Mutating a minibinder against a Rhodospirillaceae glycosyltransferase

The target is a glycosyltransferase from a Rhodospirillaceae bacterium, or possibly one domain of it, with this sequence: MNLTQHLVIFAKAPRLGTVKSRLAADVGEVEAVRIYRQLAEQTIRPLSRDARWQTYLALTPDKDALDGFGWSSPKLARLPQGRGDLGDRLGRIHHDLAPGPVIFIGTDLPDINNERVARAFKALGNYDAVIGPAGDGGYWLIGFKRRPRILDVFNNIRWSSSHTMKDTIRNIEAKIHQPRIKLLEQLNDIDDIASYQKAQNKRLRK

The starting design is a helical minibinder of 68 residues: MEEVYKEFSKFIHELHDKGLLTINMAPLWSHFVDLFKKYKKEGEEEKQKKLSKQFIKDLKELIEKENQ

Computed backbone of the complex, before any changes:
């Protein structure tokens, strides 16, 4: 039986004062919100239309998920992220999803696309977990086969640090003897005006 | 039309606060919210009322199934 493939996109509602402070320092808060909204739409819209997986948009604050704030698509399900740190939020969704593999991504990496997500799901056919490294020691993608069991791996992680991926891998290794972890291509987030302009030029190349 | 949406929003928030909304229900209530907003934008008040009644019925049935 083919299980549902779950794609969970973590996002904040695009409001003034809630988006990247470094980018806001470069371009001002209004333009930073516009850029964030644009990047999120470039990620969410094409992924949410792909029939190979069920797409969930995990929003904070919870009110925005419940009220349907932001993007909509025929197959997009919105979830409240809930309380706690990022580990609490990831862990709760990871545990509560219906059977099937899961992939978690953010919205501020312009090179995320349907092909990369599809390859990540394919890797979970042979691997316990898949990780897309980010340049800052975190990851742009993490996914789990969720067979034979759902791993509790998101506790005690130093979030928003250069240790994030290492801490997560350590937790996986504590739960599975000799785990098979696939590392994907490293991608870089947009954190200044230069990286944003580079990403837009690449997107326009056709 | 705004009053119907406020009653729906209150209902969903109450279920969330009580822990009765599960991840498996998210496609249902997300679809409903999207259609409700579409009908509000198009001025289709009678479709909004009908949708609200059908949604409440469908959601109650799903909650009952998950409690068995």

The site on the target includes a helix bearing D62, L66 and D67, a strand running from A77 to P80, and a patch around I93, D96 and L97. The binder meets it with its first two helices. All structures and binding outcomes here are computed, and none has been measured.

Each candidate is made from the template, meaning the best design so far, and compared with it. Residues belong to the binder unless marked as the target's.

F8 in helix 1 has no lasting target contact, and V33 in helix 2 only grazes target L66, D67, G68 and R78. After F8L/V33Q, is the binder predicted to bind more or less avidly?

Far more avidly, the prediction suggests, and this becomes the template. L8 stays off the target, while Q33 hydrogen-bonds to target R78 and the backbone of target L66 and D67. W29 gains a bond to the target's L66 backbone, though S9, I12 and W29 lose contacts with target D67, L66 and A65, respectively. Glutamine's longer reach plausibly helps, but F8L may contribute too.

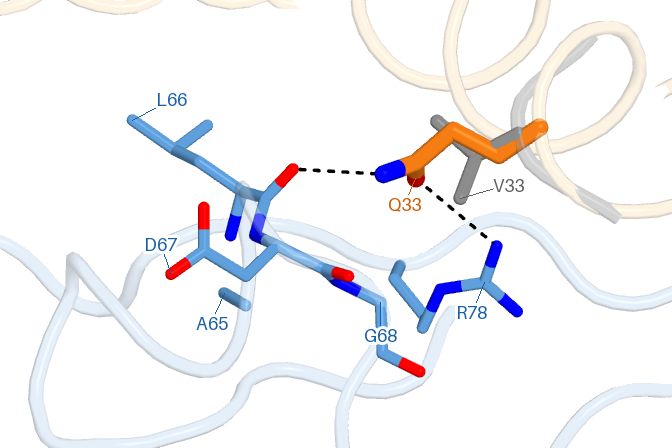
V33Q beside target L66, D67 and R78, with the old side chain gray, the new one orange and target residues blue. In every panel, a dashed line is a polar contact in that particular model; the text counts only contacts that most of the models share.

H13 in helix 1 rests against target L66 and hydrogen-bonds to target D67, whose backbone Q33 also bonds. Would you expect H13D/Q33A to bind more tightly or more loosely than the template?

Much more loosely, by prediction. The candidate cannot be placed reliably on the target. Aspartate may repel target D67, and alanine is probably too short to replace glutamine.

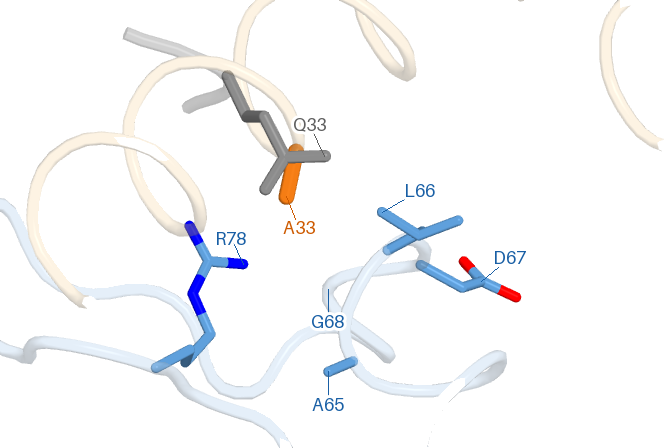
Q33A beside target L66, D67 and R78.

I12 in helix 1 brushes target L66, and Q33 links the target's helix to its R78. True or false: I12W/Q33V would cost some predicted binding?

True, and the predicted loss is large. W12 packs against target L66, but V33 only skims target D67, G68 and R78. Lost reach is a likely cause, although the bulky tryptophan could also hurt.

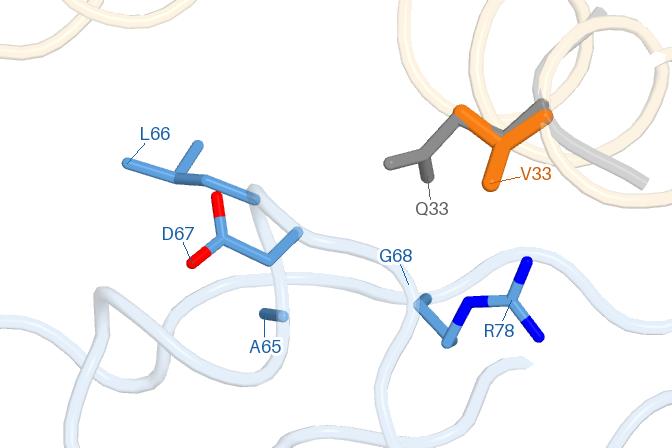
Q33V with target D67, G68 and R78.

In helix 2, A26 lies against target L79 and D34 forms a salt bridge with target R78. Is it true that A26E/D34Q would leave binding unaffected?

No, predicted binding drops sharply, and no dependable bound arrangement emerges. Glutamine lacks the charge for a salt bridge, and glutamate puts a charge beside a leucine, so either could be responsible.

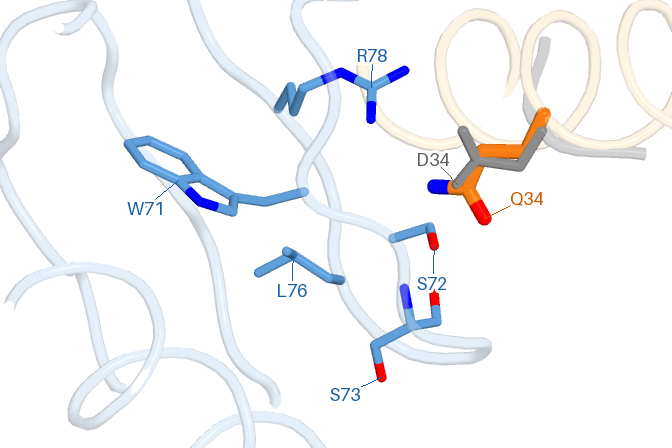
D34Q near target S73, L76 and R78.

S30 in helix 2 touches target A77 and hydrogen-bonds with target R78 through backbone groups, while Q33 bonds to target L66, D67 and R78. Does S30T/Q33K strengthen or weaken modelled binding?

It weakens modelled binding. T30 rests on target R78 and keeps its own backbone bond to it, but loses serine's other contacts. K33 lies against target D67 and G68 without hydrogen bonds. Threonine's methyl group may crowd the strand, and lysine may be unwelcome near arginine.

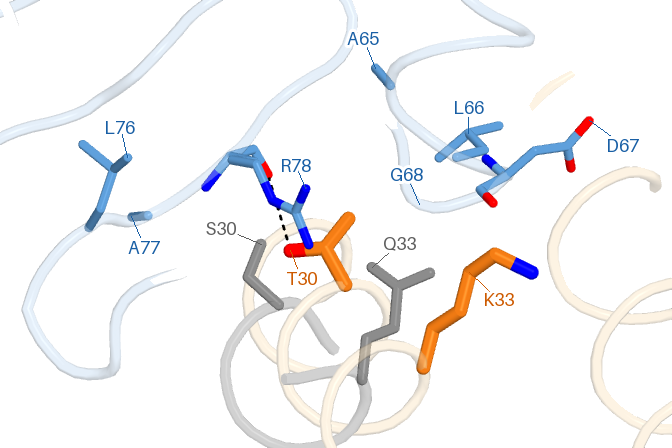
S30T/Q33K among target D67, G68, A77 and R78.

In the template, neither H31 nor K37 of helix 2 holds a steady target contact. Can you tell whether H31K/K37N binds more tightly or more loosely?

It is predicted to bind far more loosely. Neither new residue engages the target, so the contacts do not explain the result.

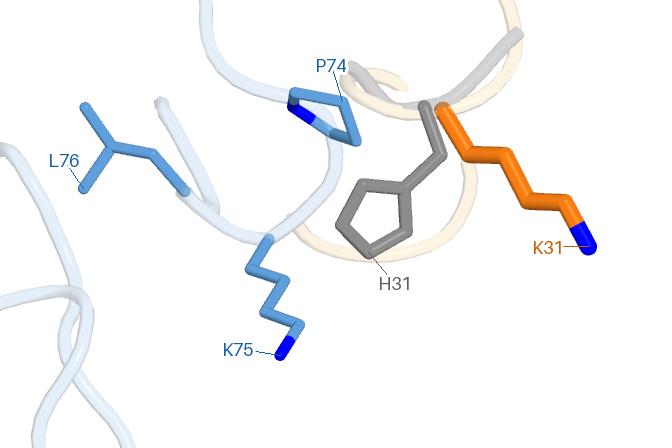
H31K near target P74, K75 and L76.

L21, in a loop, grazes target L66, and I23 in helix 2 nestles against target L79, D96 and L97. True or false: L21I/I23V would give up some binding?

True, computed binding falls. I21 just brushes target P80, while V23 keeps target D96 and L97 but loses target L79. The smaller valine probably fills this largely hydrophobic patch less well, though the loop mutation may matter too.

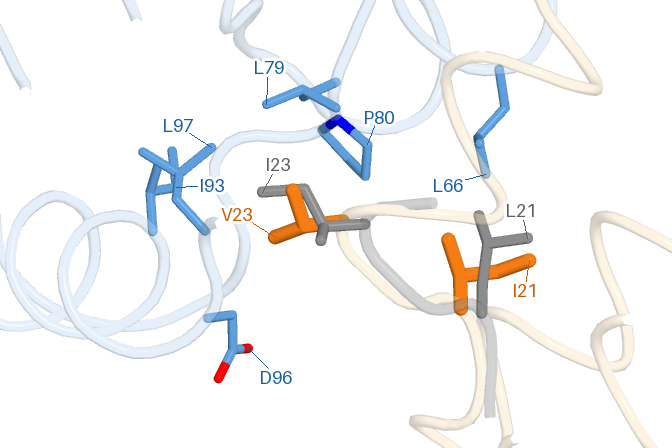
L21I/I23V with target L79, P80, D96 and L97.

H16 in helix 1 hydrogen-bonds to target D62 and packs against target D62, L66 and P80. P27 in helix 2 sits on target A77. Would H16N/P27T leave binding as it is?

No, predicted binding rises, and both mutations join the template. N16 keeps the hydrogen bond and the packing against target L66 and P80, and T27 still meets target A77. Elsewhere, I12 settles onto target L66, the I23 backbone bonds to target D96, and S30 adds a bond to target R78. The pair may let the helices seat better.

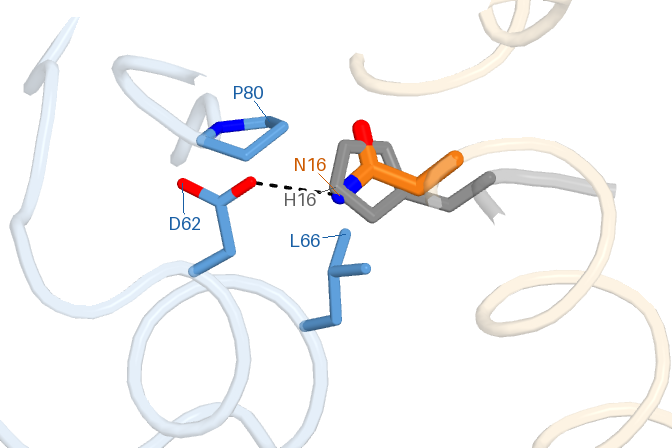
H16N beside target D62, L66 and P80.

Q48 and I56 lie in helix 3, with no lasting target contact. After Q48M/I56R, does the binder hold on more or less avidly?

Apparently neither, as predicted binding is about the same, and the template stands. Both new residues remain off the interface, which probably explains the tolerance. L21 gains packing against target P80, while S30 loses some contact with target R78.

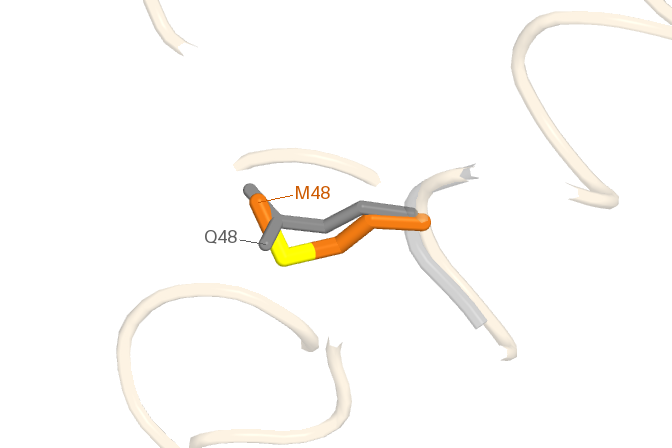
Q48M, with no target residue close enough to draw.

T27 rests on target A77, and D34 pairs with target R78. Should T27D/D34Q bind more tightly or more loosely than the template?

Far more loosely, according to the model. D27 scarcely reaches target A77, and Q34 grazes target S73 and P74 with no salt bridge. S30 and Q33 also lose hydrogen bonds. Both candidates carrying D34Q fare badly, which points to the salt bridge without isolating it.

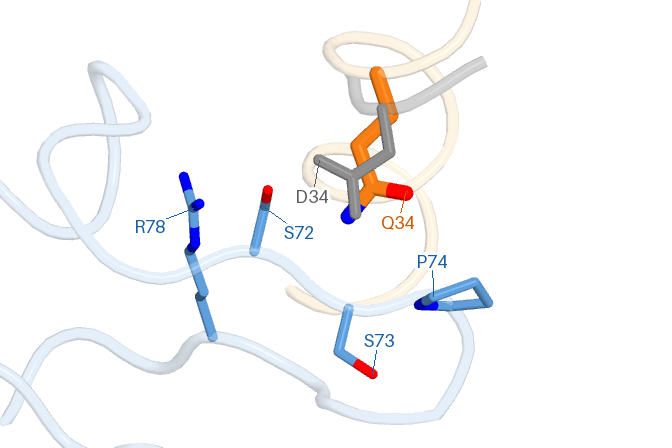
D34Q with target S73, P74 and R78.

L21 lightly touches target L66 and P80, and Q33 bonds to the backbone of target L66 and D67. True or false: L21N/Q33L would cost binding?

False, predicted binding is retained, though the template is not replaced. N21 makes the same light contacts, and L33 packs against target D67. Glutamine's hydrogen bonds therefore seem replaceable, and an uncharged side chain with enough reach may be what counts.

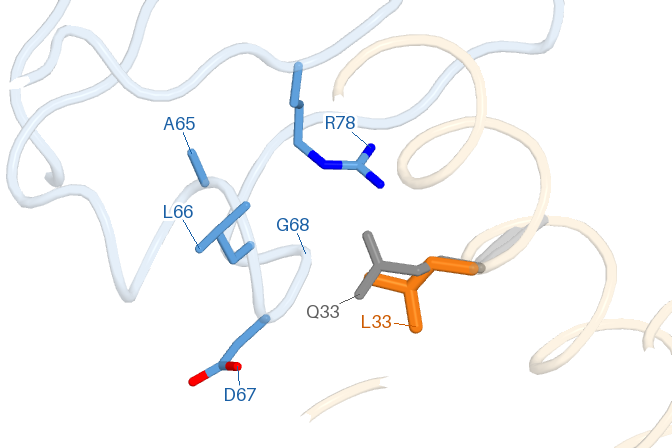
Q33L beside target L66, D67 and R78.

A26 skims target R78, L79 and P80, and H31 skims target P74, L76 and A77. Is it true that A26L/H31W would make no difference to binding?

Yes, modelled binding is essentially unaffected, and the template stays. L26 packs against target L79 and P80, while W31 touches the target only lightly. The added packing may be offset as I12 loses target L66 and N16 loses target D62 and P80.

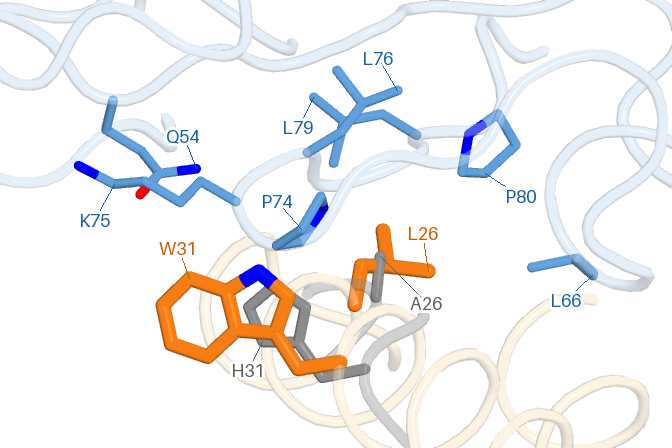
A26L/H31W among target P74, L76, L79 and P80.

L21 brushes target L66 and P80, while S30 lies against target A77 and R78 and hydrogen-bonds to the latter. After L21V/S30F, is binding stronger or weaker?

Much weaker, the prediction indicates, with no trustworthy placement on the target. Phenylalanine lacks serine's hydroxyl and is probably too large to fit against the strand, though L21V could share the blame.

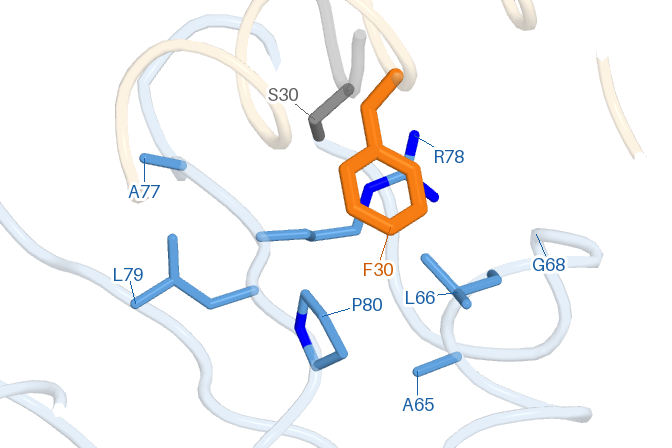
S30F near target A77, R78 and L79.

I12 packs against target L66, and L21 grazes target L66 and P80. Would you say I12F/L21Y binds more tightly or more loosely?

Neither, since it is expected to bind about as well, and the template is kept. Y21 settles against target L66 and P80, whereas F12 hardly meets target L66, and I23, W29 and S30 each give up some contact. Gains and losses may cancel.

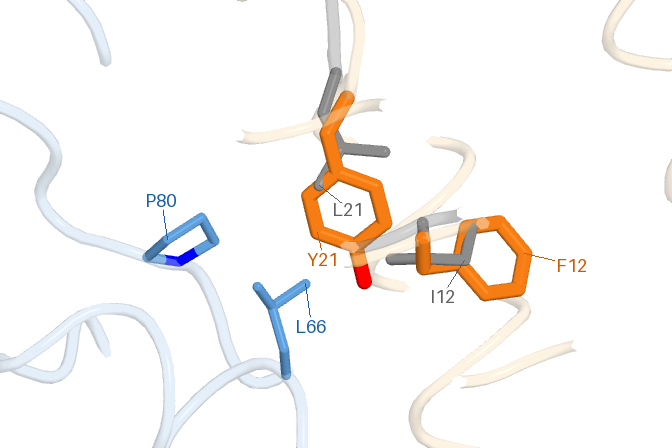
I12F/L21Y beside target L66 and P80.

H31 lightly contacts target P74, L76 and A77, and D34 holds its salt bridge to target R78. True or false: H31Y/D34L would sacrifice binding?

True, much of the predicted binding is lost, and the bound position is uncertain. Tryptophan at 31 is tolerated in an earlier candidate, so losing the acid at 34 is the likelier cause.

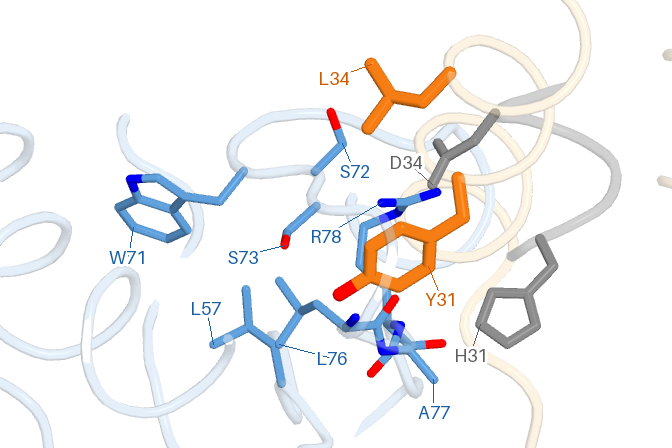
H31Y/D34L laid onto the template's pose, with target S73, L76, A77 and R78.

H13 contacts target L66 and D67, and S30 sits against target A77 and R78. Is it true that H13D/S30R would leave binding unchanged?

No, computed binding falls steeply, and no convincing complex forms in the model. Each mutation may bring like charges together, D13 with target D67 and R30 with target R78, and arginine may also crowd the strand.

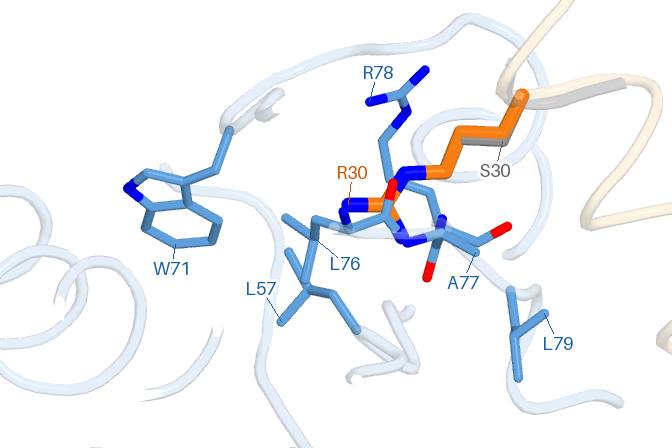
S30R laid onto the template's pose, with target A77, R78 and L79.

The best design carries F8L/H16N/P27T/V33Q. Its interface is modelled with confidence, and it is predicted to bind far better than the start: MEEVYKELSKFIHELNDKGLLTINMATLWSHFQDLFKKYKKEGEEEKQKKLSKQFIKDLKELIEKENQ

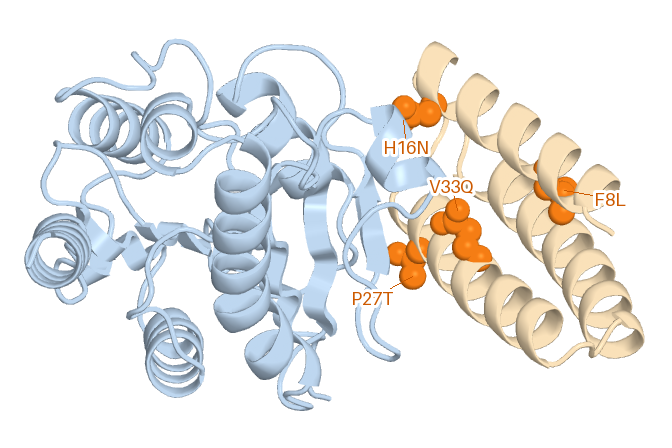
The whole final complex, with the target pale blue, the binder pale orange and side chains that differ from the start as orange spheres.

The predictions favor a binder that spans the target's helix and strand, although paired mutations make each single preference an inference. On the helix side, I12, H13, N16 and W29 gather around target L66, with H13 and N16 offering hydrogen bonds to target D67 and D62, respectively. Position 33 appears to suit an uncharged side chain of medium reach, such as glutamine or leucine. Along the strand, the favored residues are threonine at 27 against target A77, a small serine at 30 bonding to target R78, and aspartate at 34 pairing with that arginine. Isoleucine at 23 fills the patch around target L79, I93 and L97.

The predictions disfavor candidates with bulk at 30, no acid at 34, a new acid at 13, 26 or 27, a shorter side chain at 23, or alanine, valine or lysine at 33. H31K/K37N is also disfavored, for unclear reasons, while larger side chains at 21 and 26 bring no evident net gain.